# Reading a nanobody interface on a STAS domain

The target is a STAS domain-containing protein from Novosphingobium, possibly one domain of it: MTIPIGTIANLSTAPDIREAILDELKIHSSIEIDCSSVVEADLTFLQILAAARKFAQRESKSISIVPAADPAVAGLIERAGLAGPISAICENLCATGATEQ

The starting design is a nanobody (VHH): QVQLVESGGGSVQAGGSLRLSCAASGSPISKNIMAWFRQAPGKGREGVAVITGSTYYGDAVKGRFTISQDNAKNTLYLQMNSLKPEDTAMYYCAAKGQAMSLRKLLEENIYDYWGQGTQVTVSS

Co-folded model of the target and the binder:
């Protein structure tokens, strides 16, 4: 399930982007966030990605990222540690009743 | 700068099937939220189906219509089964190039690009 972010991912677009990602995560166990067309991103978008990854980990859901074609945007997300996938595997590893770590 | 051209409309008896196509150019459909809308005579445009990463349907068509896309052909489809006379309308393809809340996806006012429409007529 792929969510196209668009070209602008900053404070002005943040509410719609956040809602789109979280709405899909509530419905699906796995989503793909397509950043490939993003040419402008700021700290607000990084905070949205971080929150989505934390939600997915807590709910044992998966996230993957299609990298931005723009090298500056791709580098920004990568240097923030937000480009890597989040896997639902933690739920299986925590099958003994523990959901920590 | 997205251009959308619908095709596949026509006349069919109730209970029949049709498949609509929407050829897109100027932008990949994979980078857009894609939707079908319809407008019956004397009524406003009504959201029929949306594909973003998931598929969403208006209540009147759930279980009968299927939206899909072929990214290699840059083409959006609407498979319409079990057609009813109430499905008679001009059908429009629409696109939005920005992520949007699920609550807004069936609202016509968020879509930036529209096709010219293709007529579907279902006779009883």
């Amino acid at each position: 399930m792929t969510i196209p972010i668009g070209t602008i991912a900053n404070l002005s677009t943040a509410p719609d982007i956040r809602e789109a990602i979280l709405d899909e995560l509530k419905i699906h166990s796995s989503i793909e966030i397509d950043c490939s067309s993003v040419v402008e991103a700021d700290l607000t978008f990084l905070q949205i990605l971080a929150a989505a990854r934390k939600f997915a980990q807590r709910e044992s859901k998966s996230i993957s990222i299609v990298p931005a074609a723009d090298p500056a945007v791709a580098g920004l997300i990568e240097r923030a540690g937000l480009a890597g996938p989040i896997s639902a595997i933690c739920e299986n590893l925590c099958a003994t009743g523990a959901t920590e770590q | 700068q997205v251009q959308l051209v619908e095709s596949g409309g026509g006349s069919v008896q109730a209970g029949g099937s049709l498949r609509l196509s929407c050829a897109a150019s100027g932008s990949p459909i994979s980078k857009n939220i894609m939707a079908w809308f319809r407008q019956a005579p004397g009524k406003g445009r009504e959201g029929v189906a949306v594909i973003t990463g998931s598929t969403y349907y208006g209540d009147a068509v759930k279980g009968r219509f299927t939206i899909s896309q072929d990214n290699a052909k840059n083409t959006l489809y609407l498979q319409m089964n079990s057609l009813k006379p109430e499905d008679t309308a001009m059908y429009y393809c629409a696109a939005k190039g920005q992520a949007m809340s699920l609550r807004k996806l069936l609202e016509e006012n968020i879509y930036d690009y529209w096709g010219q429409g293709t007529q579907v007529t279902v006779s009883s």

The site lies near the target's N-terminus. Strand and loop residues M1 to I8 offer backbone hydrogen bonds and hydrophobic side chains, while helical residues D16, E19, D23 and E24 offer negative charge. I17, I27, H28, D34 and S36 also belong to the site. Numbering is sequential along each chain and follows no antibody scheme.

In the starting binder, K31 of CDR1 meets target D34 and S36, and S54 and Y56 of CDR2 reach target E24. CDR3 runs from Q98 and A99, on the target's backbone around I5, to R103 and K104, which pair with target E19 and D16.

Every structure and outcome here is computed, and no affinity has been measured. Each variant is made from, and compared with, the best design so far, called the baseline.

## 1. Y56K + L105I

Binder Y56, in CDR2, hydrogen-bonds to target E24, while L105, in CDR3, has no lasting contact. The prediction marks this variant as a better binder, and it becomes the baseline.

Neither K56 nor I105 holds steadily to the target, so the tyrosine's bond appears dispensable. Added positive charge may suit this acidic surface, but the effects of the two substitutions cannot be separated.

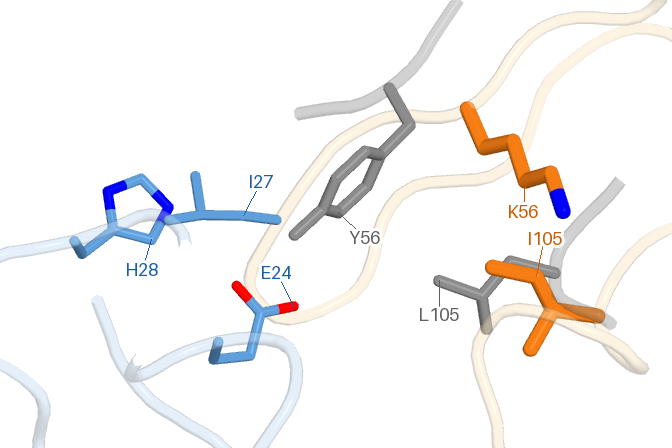
Y56K + L105I near target E24, I27 and H28, with old side chains in gray, new ones in orange and target residues in blue. In every panel, a dashed line is a polar contact in that particular model; a bond that most other predictions lack is treated as absent in the text.

## 2. Y111G

Binder Y111, late in CDR3, makes no steady contact with the target. The variant is predicted to bind far more strongly than the baseline and replaces it.

G111 makes no contact either. Elsewhere, binder S54 loses a backbone hydrogen bond to target E24, S101 its hydrogen bond to target E19, and L102 its packing on target D23. These losses do not explain the gain; glycine may let the loop settle differently.

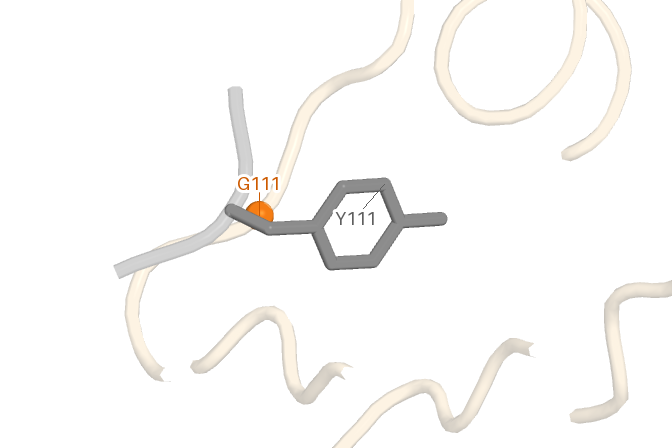
Y111G, with no target residue close enough to be drawn.

## 3. Q98V + A99M

In CDR3, Q98 hydrogen-bonds to the backbone of target I5, T7 and I8, makes a further bond to T7 and rests on G6. Binder A99 bonds backbone to backbone with target I5 and packs against I5 and I17. Introducing both substitutions is expected to lower binding sharply, so the baseline stays.

The variant cannot be placed reliably on the target. Valine lacks glutamine's amide, and methionine needs much more room than alanine; either could be responsible.

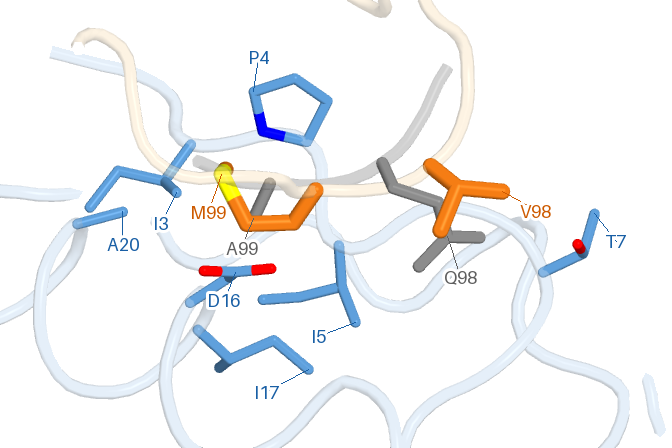
Q98V + A99M beside target I3, P4, I5, T7 and I17.

## 4. G97S

Binder G97, in CDR3, only grazes target I5, G6 and T7. In the model this is probably a neutral change, and glycine stays.

Serine brushes the same residues. There seems to be room for a small side chain, but no useful partner for its hydroxyl.

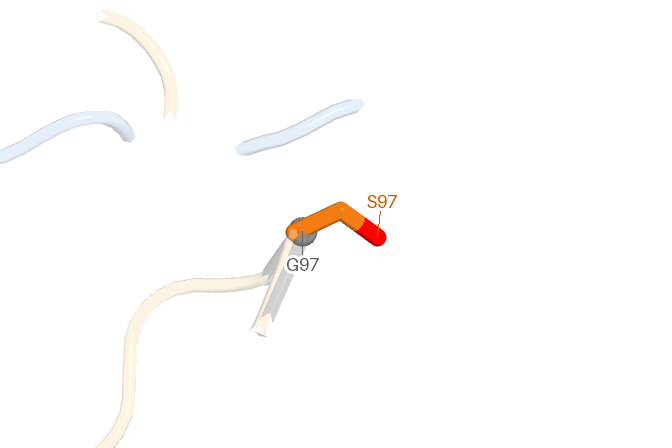
G97S, with no target residue near enough to appear.

## 5. T52L + G97N + Q98S

Binder T52, in CDR2, hydrogen-bonds to the backbone of target T2. G97 sits lightly on the target's I5 to T7 stretch, where Q98 makes its hydrogen bonds. Computed binding is far weaker than the baseline's, and the variant is set aside.

L52 packs against target M1 and E24, but N97 and S98 only skim the surface. Binder A99 loses its backbone bond to target I5, and K31 its links to target D34 and S36. Serine is plausibly too short to replace glutamine, although any of the substitutions may contribute.

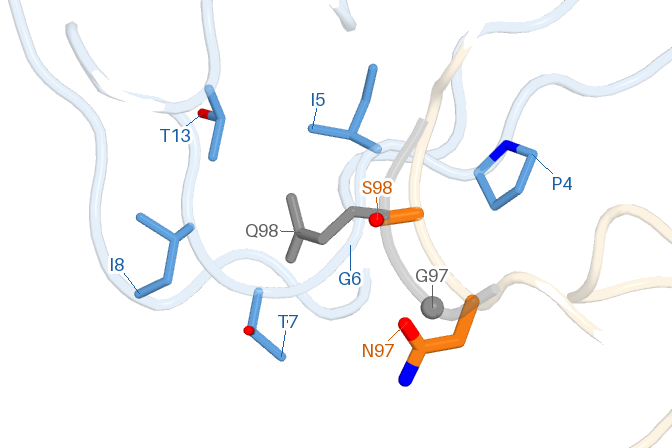
G97N and Q98S along target P4 to I8 and T13.

## 6. S30L + T52S + L102Q

S30 in CDR1 lightly touches target P4, T52 bonds to the backbone of target T2, and L102 in CDR3 grazes target E24. Introducing this set lowers predicted binding, and none of it is kept.

L30 and Q102 remain as marginal as their predecessors, while S52 has only faint contact with target T2 and E24. Losing threonine's bond without gaining packing may account for the decline, though this substitution is not isolated.

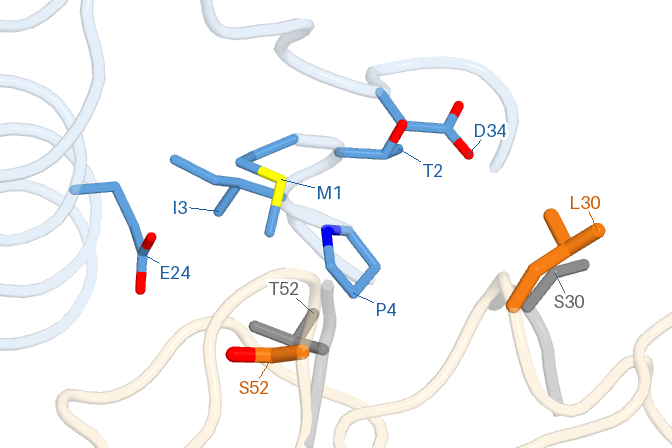
S30L and T52S near target M1 to P4, E24 and D34.

## 7. T52V + S54T + G97S

In CDR2, T52 bonds to the target's T2 backbone, and S54 hydrogen-bonds to target E24 and H28. Binder G97 has only its glancing contacts. The model rates this a better binder, and all three substitutions enter the baseline.

V52 trades the hydrogen bond for packing on target P4. T54 keeps both of serine's bonds and also packs against target E24, presumably through its added methyl group. S97 still just brushes the target. Since G97S alone was neutral, the gain probably comes from one or both CDR2 substitutions.

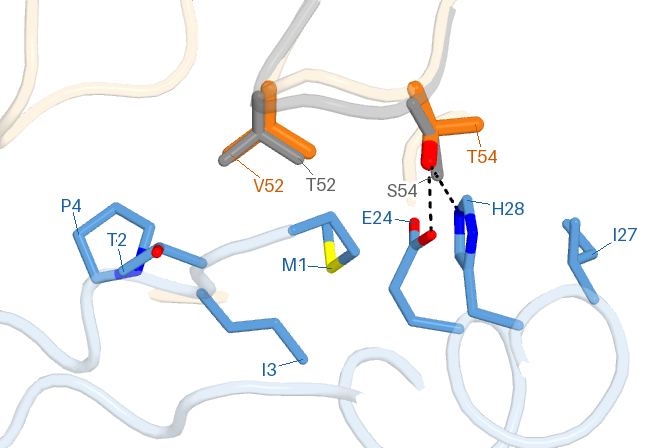
T52V and S54T facing target M1 to P4, E24, I27 and H28.

## 8. M100H

Binder M100, in CDR3, lies against target D16. The variant is predicted to bind much less strongly than the baseline, so methionine stays.

H100 still packs on target D16 and adds a hydrogen bond to it. However, binder T54 now merely packs against target H28 instead of bonding to it. The rigid ring may shift the binder where flexible methionine adapts, costing more than the new bond returns.

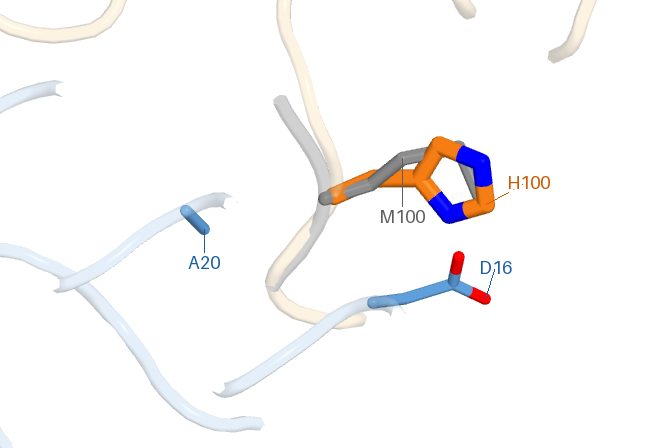
M100H beside target D16 and A20.

## 9. K104N

Binder K104, in CDR3, forms a salt bridge with target D16. Introducing asparagine is expected to weaken binding greatly, and lysine is retained.

No dependable binding pose emerges. Asparagine is shorter and uncharged, so it cannot rebuild the bridge. Because this substitution stands alone, it gives good reason to infer that lysine helps anchor the loop.

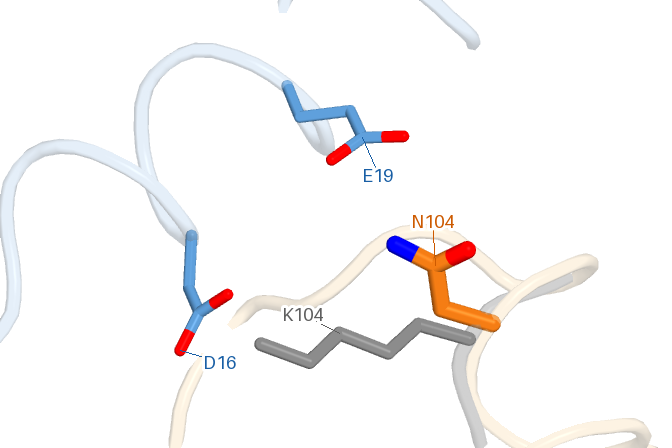
K104N near target D16 and E19, with the variant laid onto the earlier design's pose.

## 10. T54R

Binder T54 hydrogen-bonds to target E24 and H28 and packs against E24. The prediction is a worse binder, leaving the baseline unchanged.

R54 forms a salt bridge with target E24 and packs on E24 and I27, but has no bond to H28. Opposite charge is apparently not enough here: a short hydroxyl side chain that serves both partners seems to fit better.

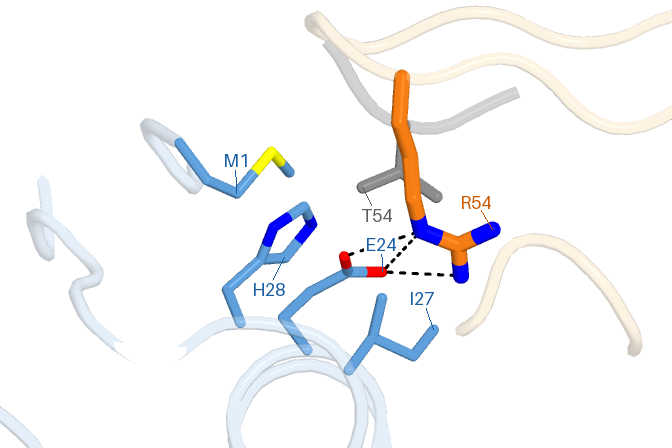
T54R among target M1, E24, I27 and H28.

## 11. S97F + R103Q + K104R

In CDR3, S97 skims target I5 to T7, while R103 and K104 form salt bridges with target E19 and D16, respectively. Modelled binding falls far below the baseline's, and the variant is dropped.

R104 preserves the bridge to target D16, but Q103 has no steady contact, and F97 only grazes target G6 and T7. Losing the charge pair with E19 is a plausible cause, although the bulky phenylalanine or the arginine could share responsibility.

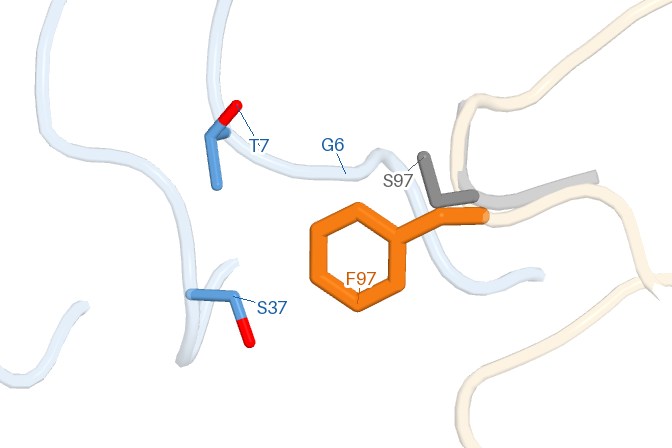
S97F near target G6, T7 and S37.

## 12. T54V + S97T

Binder T54 bonds to target E24 and H28, while S97 makes only light contact. Introducing this pair greatly lowers predicted binding, so neither is carried forward.

V54 packs against target M1 and H28 without hydrogen bonds, and T97 just brushes target I5 and G6. Valine has nearly threonine's shape but no hydroxyl, which points to that group's importance. An effect of T97 cannot be excluded.

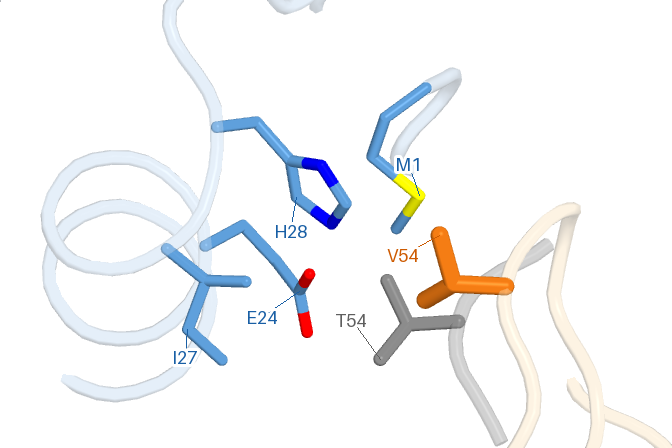
T54V beside target M1, E24, I27 and H28.

## 13. L102E

Binder L102 makes only a glancing contact with target E24. The model marks the variant as a worse binder, and leucine stays.

E102 places a negative charge close to target E24, where repulsion is likely. Binder T54 also exchanges its hydrogen bond to target H28 for packing on I27 and H28. Even a marginal position can apparently matter when its charge clashes.

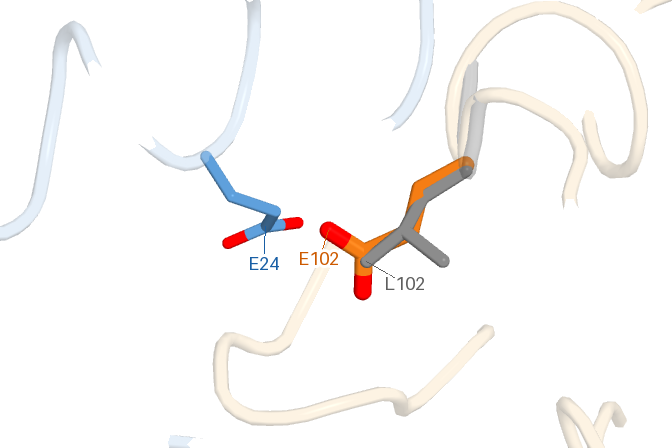
L102E next to target E24.

## 14. A99L

Binder A99 pairs its backbone with target I5 and packs against I5 and I17. The variant is computed to bind far less strongly than the baseline, which stands.

L99 keeps those contacts and also reaches target I3 and A20. Yet binder Q98 loses its packing on target G6 and a bond to T7, and T54 loses its bond to target H28. The larger side chain probably wedges the partners out of alignment.

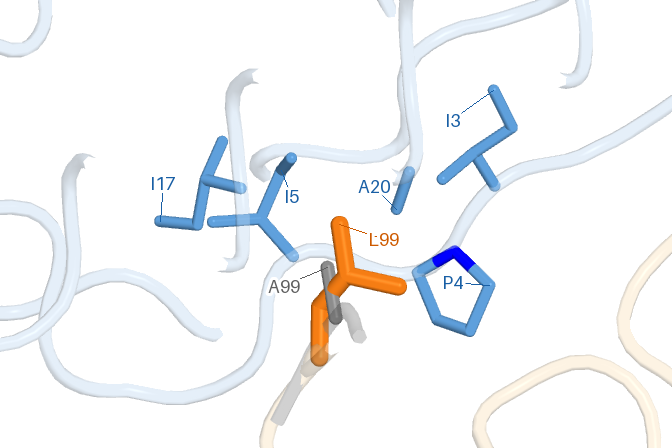
A99L among target I3, P4, I5, I17 and A20.

## 15. S97G

Binder S97 lightly touches target I5, G6 and T7. Restoring glycine is expected to leave binding about the same, and the baseline keeps serine.

G97 grazes the same residues. This agrees with variant 4 and supports assigning the gain in variant 7 to CDR2.

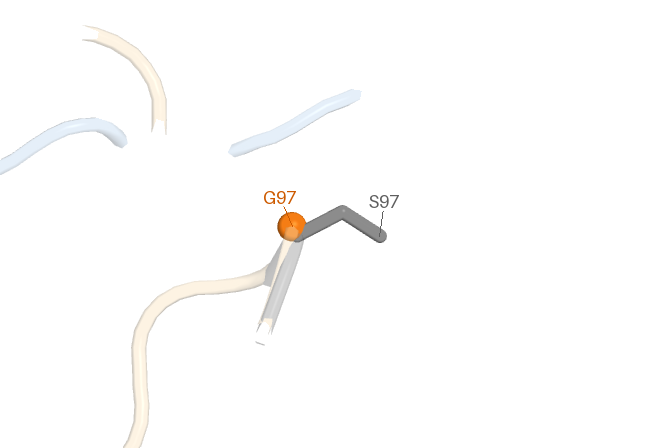
S97G, with no target residue within drawing range.

## 16. S30M + N32S + T54I

In CDR1, S30 and N32 both brush target P4; in CDR2, T54 bonds to target E24 and H28. The prediction is a much worse binder, and the set is not adopted.

M30 has no lasting contact, and S32 still grazes target P4. I54 packs on target E24, I27 and H28 but cannot hydrogen-bond to them. As with valine, packing seems a poor replacement for the hydroxyl, although the CDR1 substitutions may also count.

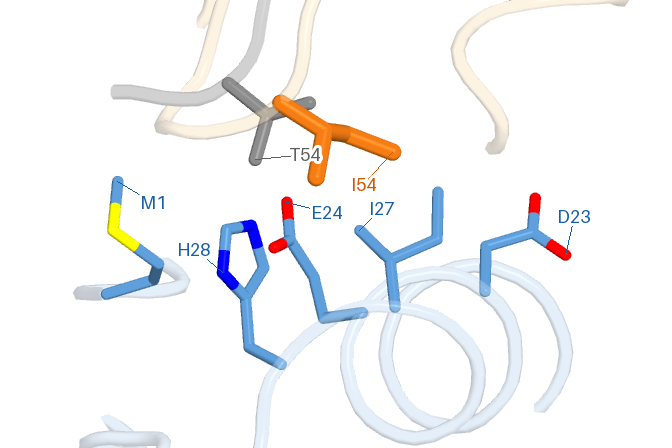
T54I near target M1, D23, E24, I27 and H28.

## 17. Q98T + S101R + K104N

In CDR3, Q98 bonds to target I5, T7 and I8, S101 rests against target E19, and K104 pairs with target D16. Predicted binding is far weaker than the baseline's, so all three original residues stay.

The model finds no reliable placement. K104N had that effect alone, so little can be concluded about T98 or R101, except that together they do not rescue it.

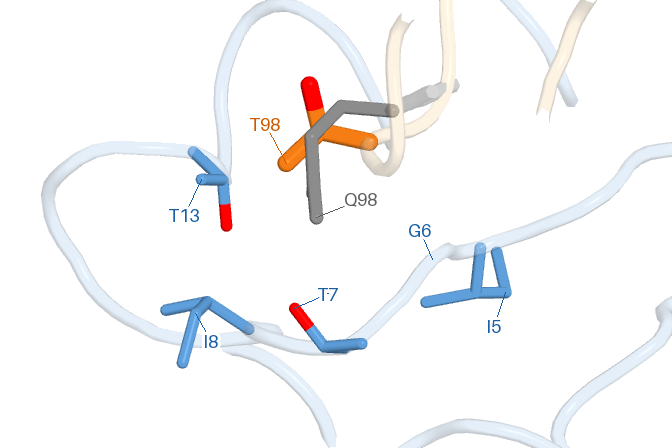
Q98T beside target I5 to I8 and T13.

## 18. S30R + A99S + K104Y

Binder S30 grazes target P4, A99 sits against target I5 and I17, and K104 bridges to target D16. Introducing these substitutions is expected to lower binding sharply, and the baseline is kept.

Again the binding pose is uncertain. Tyrosine removes the charge at 104, and serine brings a polar group to a hydrophobic contact. Either could be costly, and the part played by R30 is unknown.

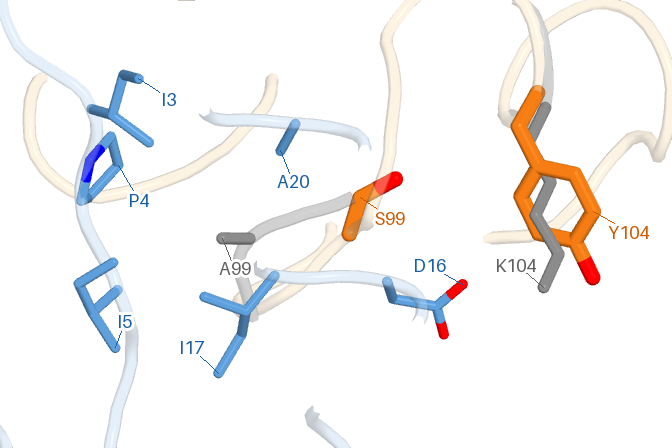
A99S and K104Y near target I3 to I5, D16, I17 and A20, with the variant laid onto the earlier design's pose.

## 19. S101M

Binder S101 packs against target E19, the salt-bridge partner of binder R103. The model rates the variant a much worse binder, and serine stays.

M101 still packs on target E19, but the bridge from R103 disappears. The longer side chain may crowd out that pairing, which would fit the decline seen when R103 is replaced in variant 11.

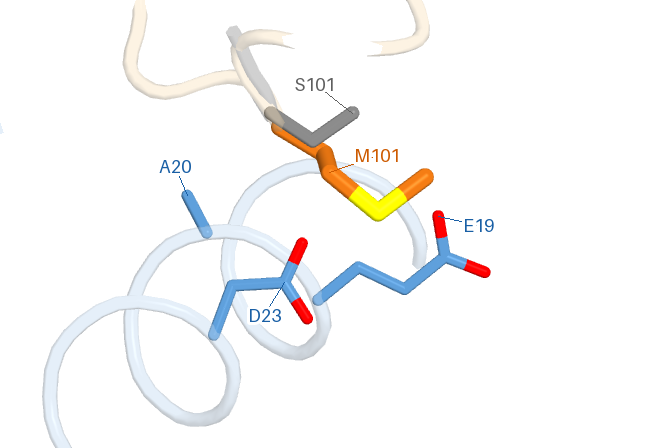
S101M beside target E19, A20 and D23.

## What this target wants from a binder

The best design overall is variant 7, which carries T52V, S54T, Y56K, G97S, L105I and Y111G. Its modelled interface is confident, and it is predicted to bind far better than the starting design.

Its sequence is: QVQLVESGGGSVQAGGSLRLSCAASGSPISKNIMAWFRQAPGKGREGVAVIVGTTKYGDAVKGRFTISQDNAKNTLYLQMNSLKPEDTAMYYCAAKSQAMSLRKILEENIGDYWGQGTQVTVSS

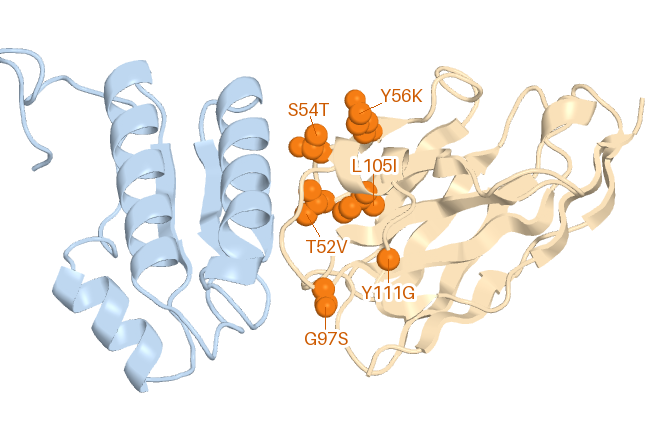
The whole final complex, with the target in pale blue, the binder in pale orange and side chains that differ from the start as orange spheres.

The predictions favor a CDR3 that follows the target's backbone and meets its acidic residues. Binder Q98 supplies a long polar side chain for target I5, T7 and I8, though it was only replaced in combination. Position 99 appears to need a small residue, alanine, against target I5 and I17. Flexible M100 and small S101 suit the surface at target D16 and E19, while R103 and K104 provide positive partners for E19 and D16.

In CDR2, the predictions favor a short hydroxyl side chain at 54 for target E24 and H28, accompanied by V52 on target P4. Binder K31 pairs with target D34 and bonds to S36, but was never varied. Position 97 accepts glycine or serine, and glycine is strongly favored over tyrosine at 111 despite making no steady contact.

The predictions argue against bulk at 99 or 101, histidine at 100, arginine or purely hydrophobic residues at 54, negative charge at 102, and loss of either CDR3 salt bridge. A new contact is seldom worth having here if it displaces an existing hydrogen bond or charge pair elsewhere.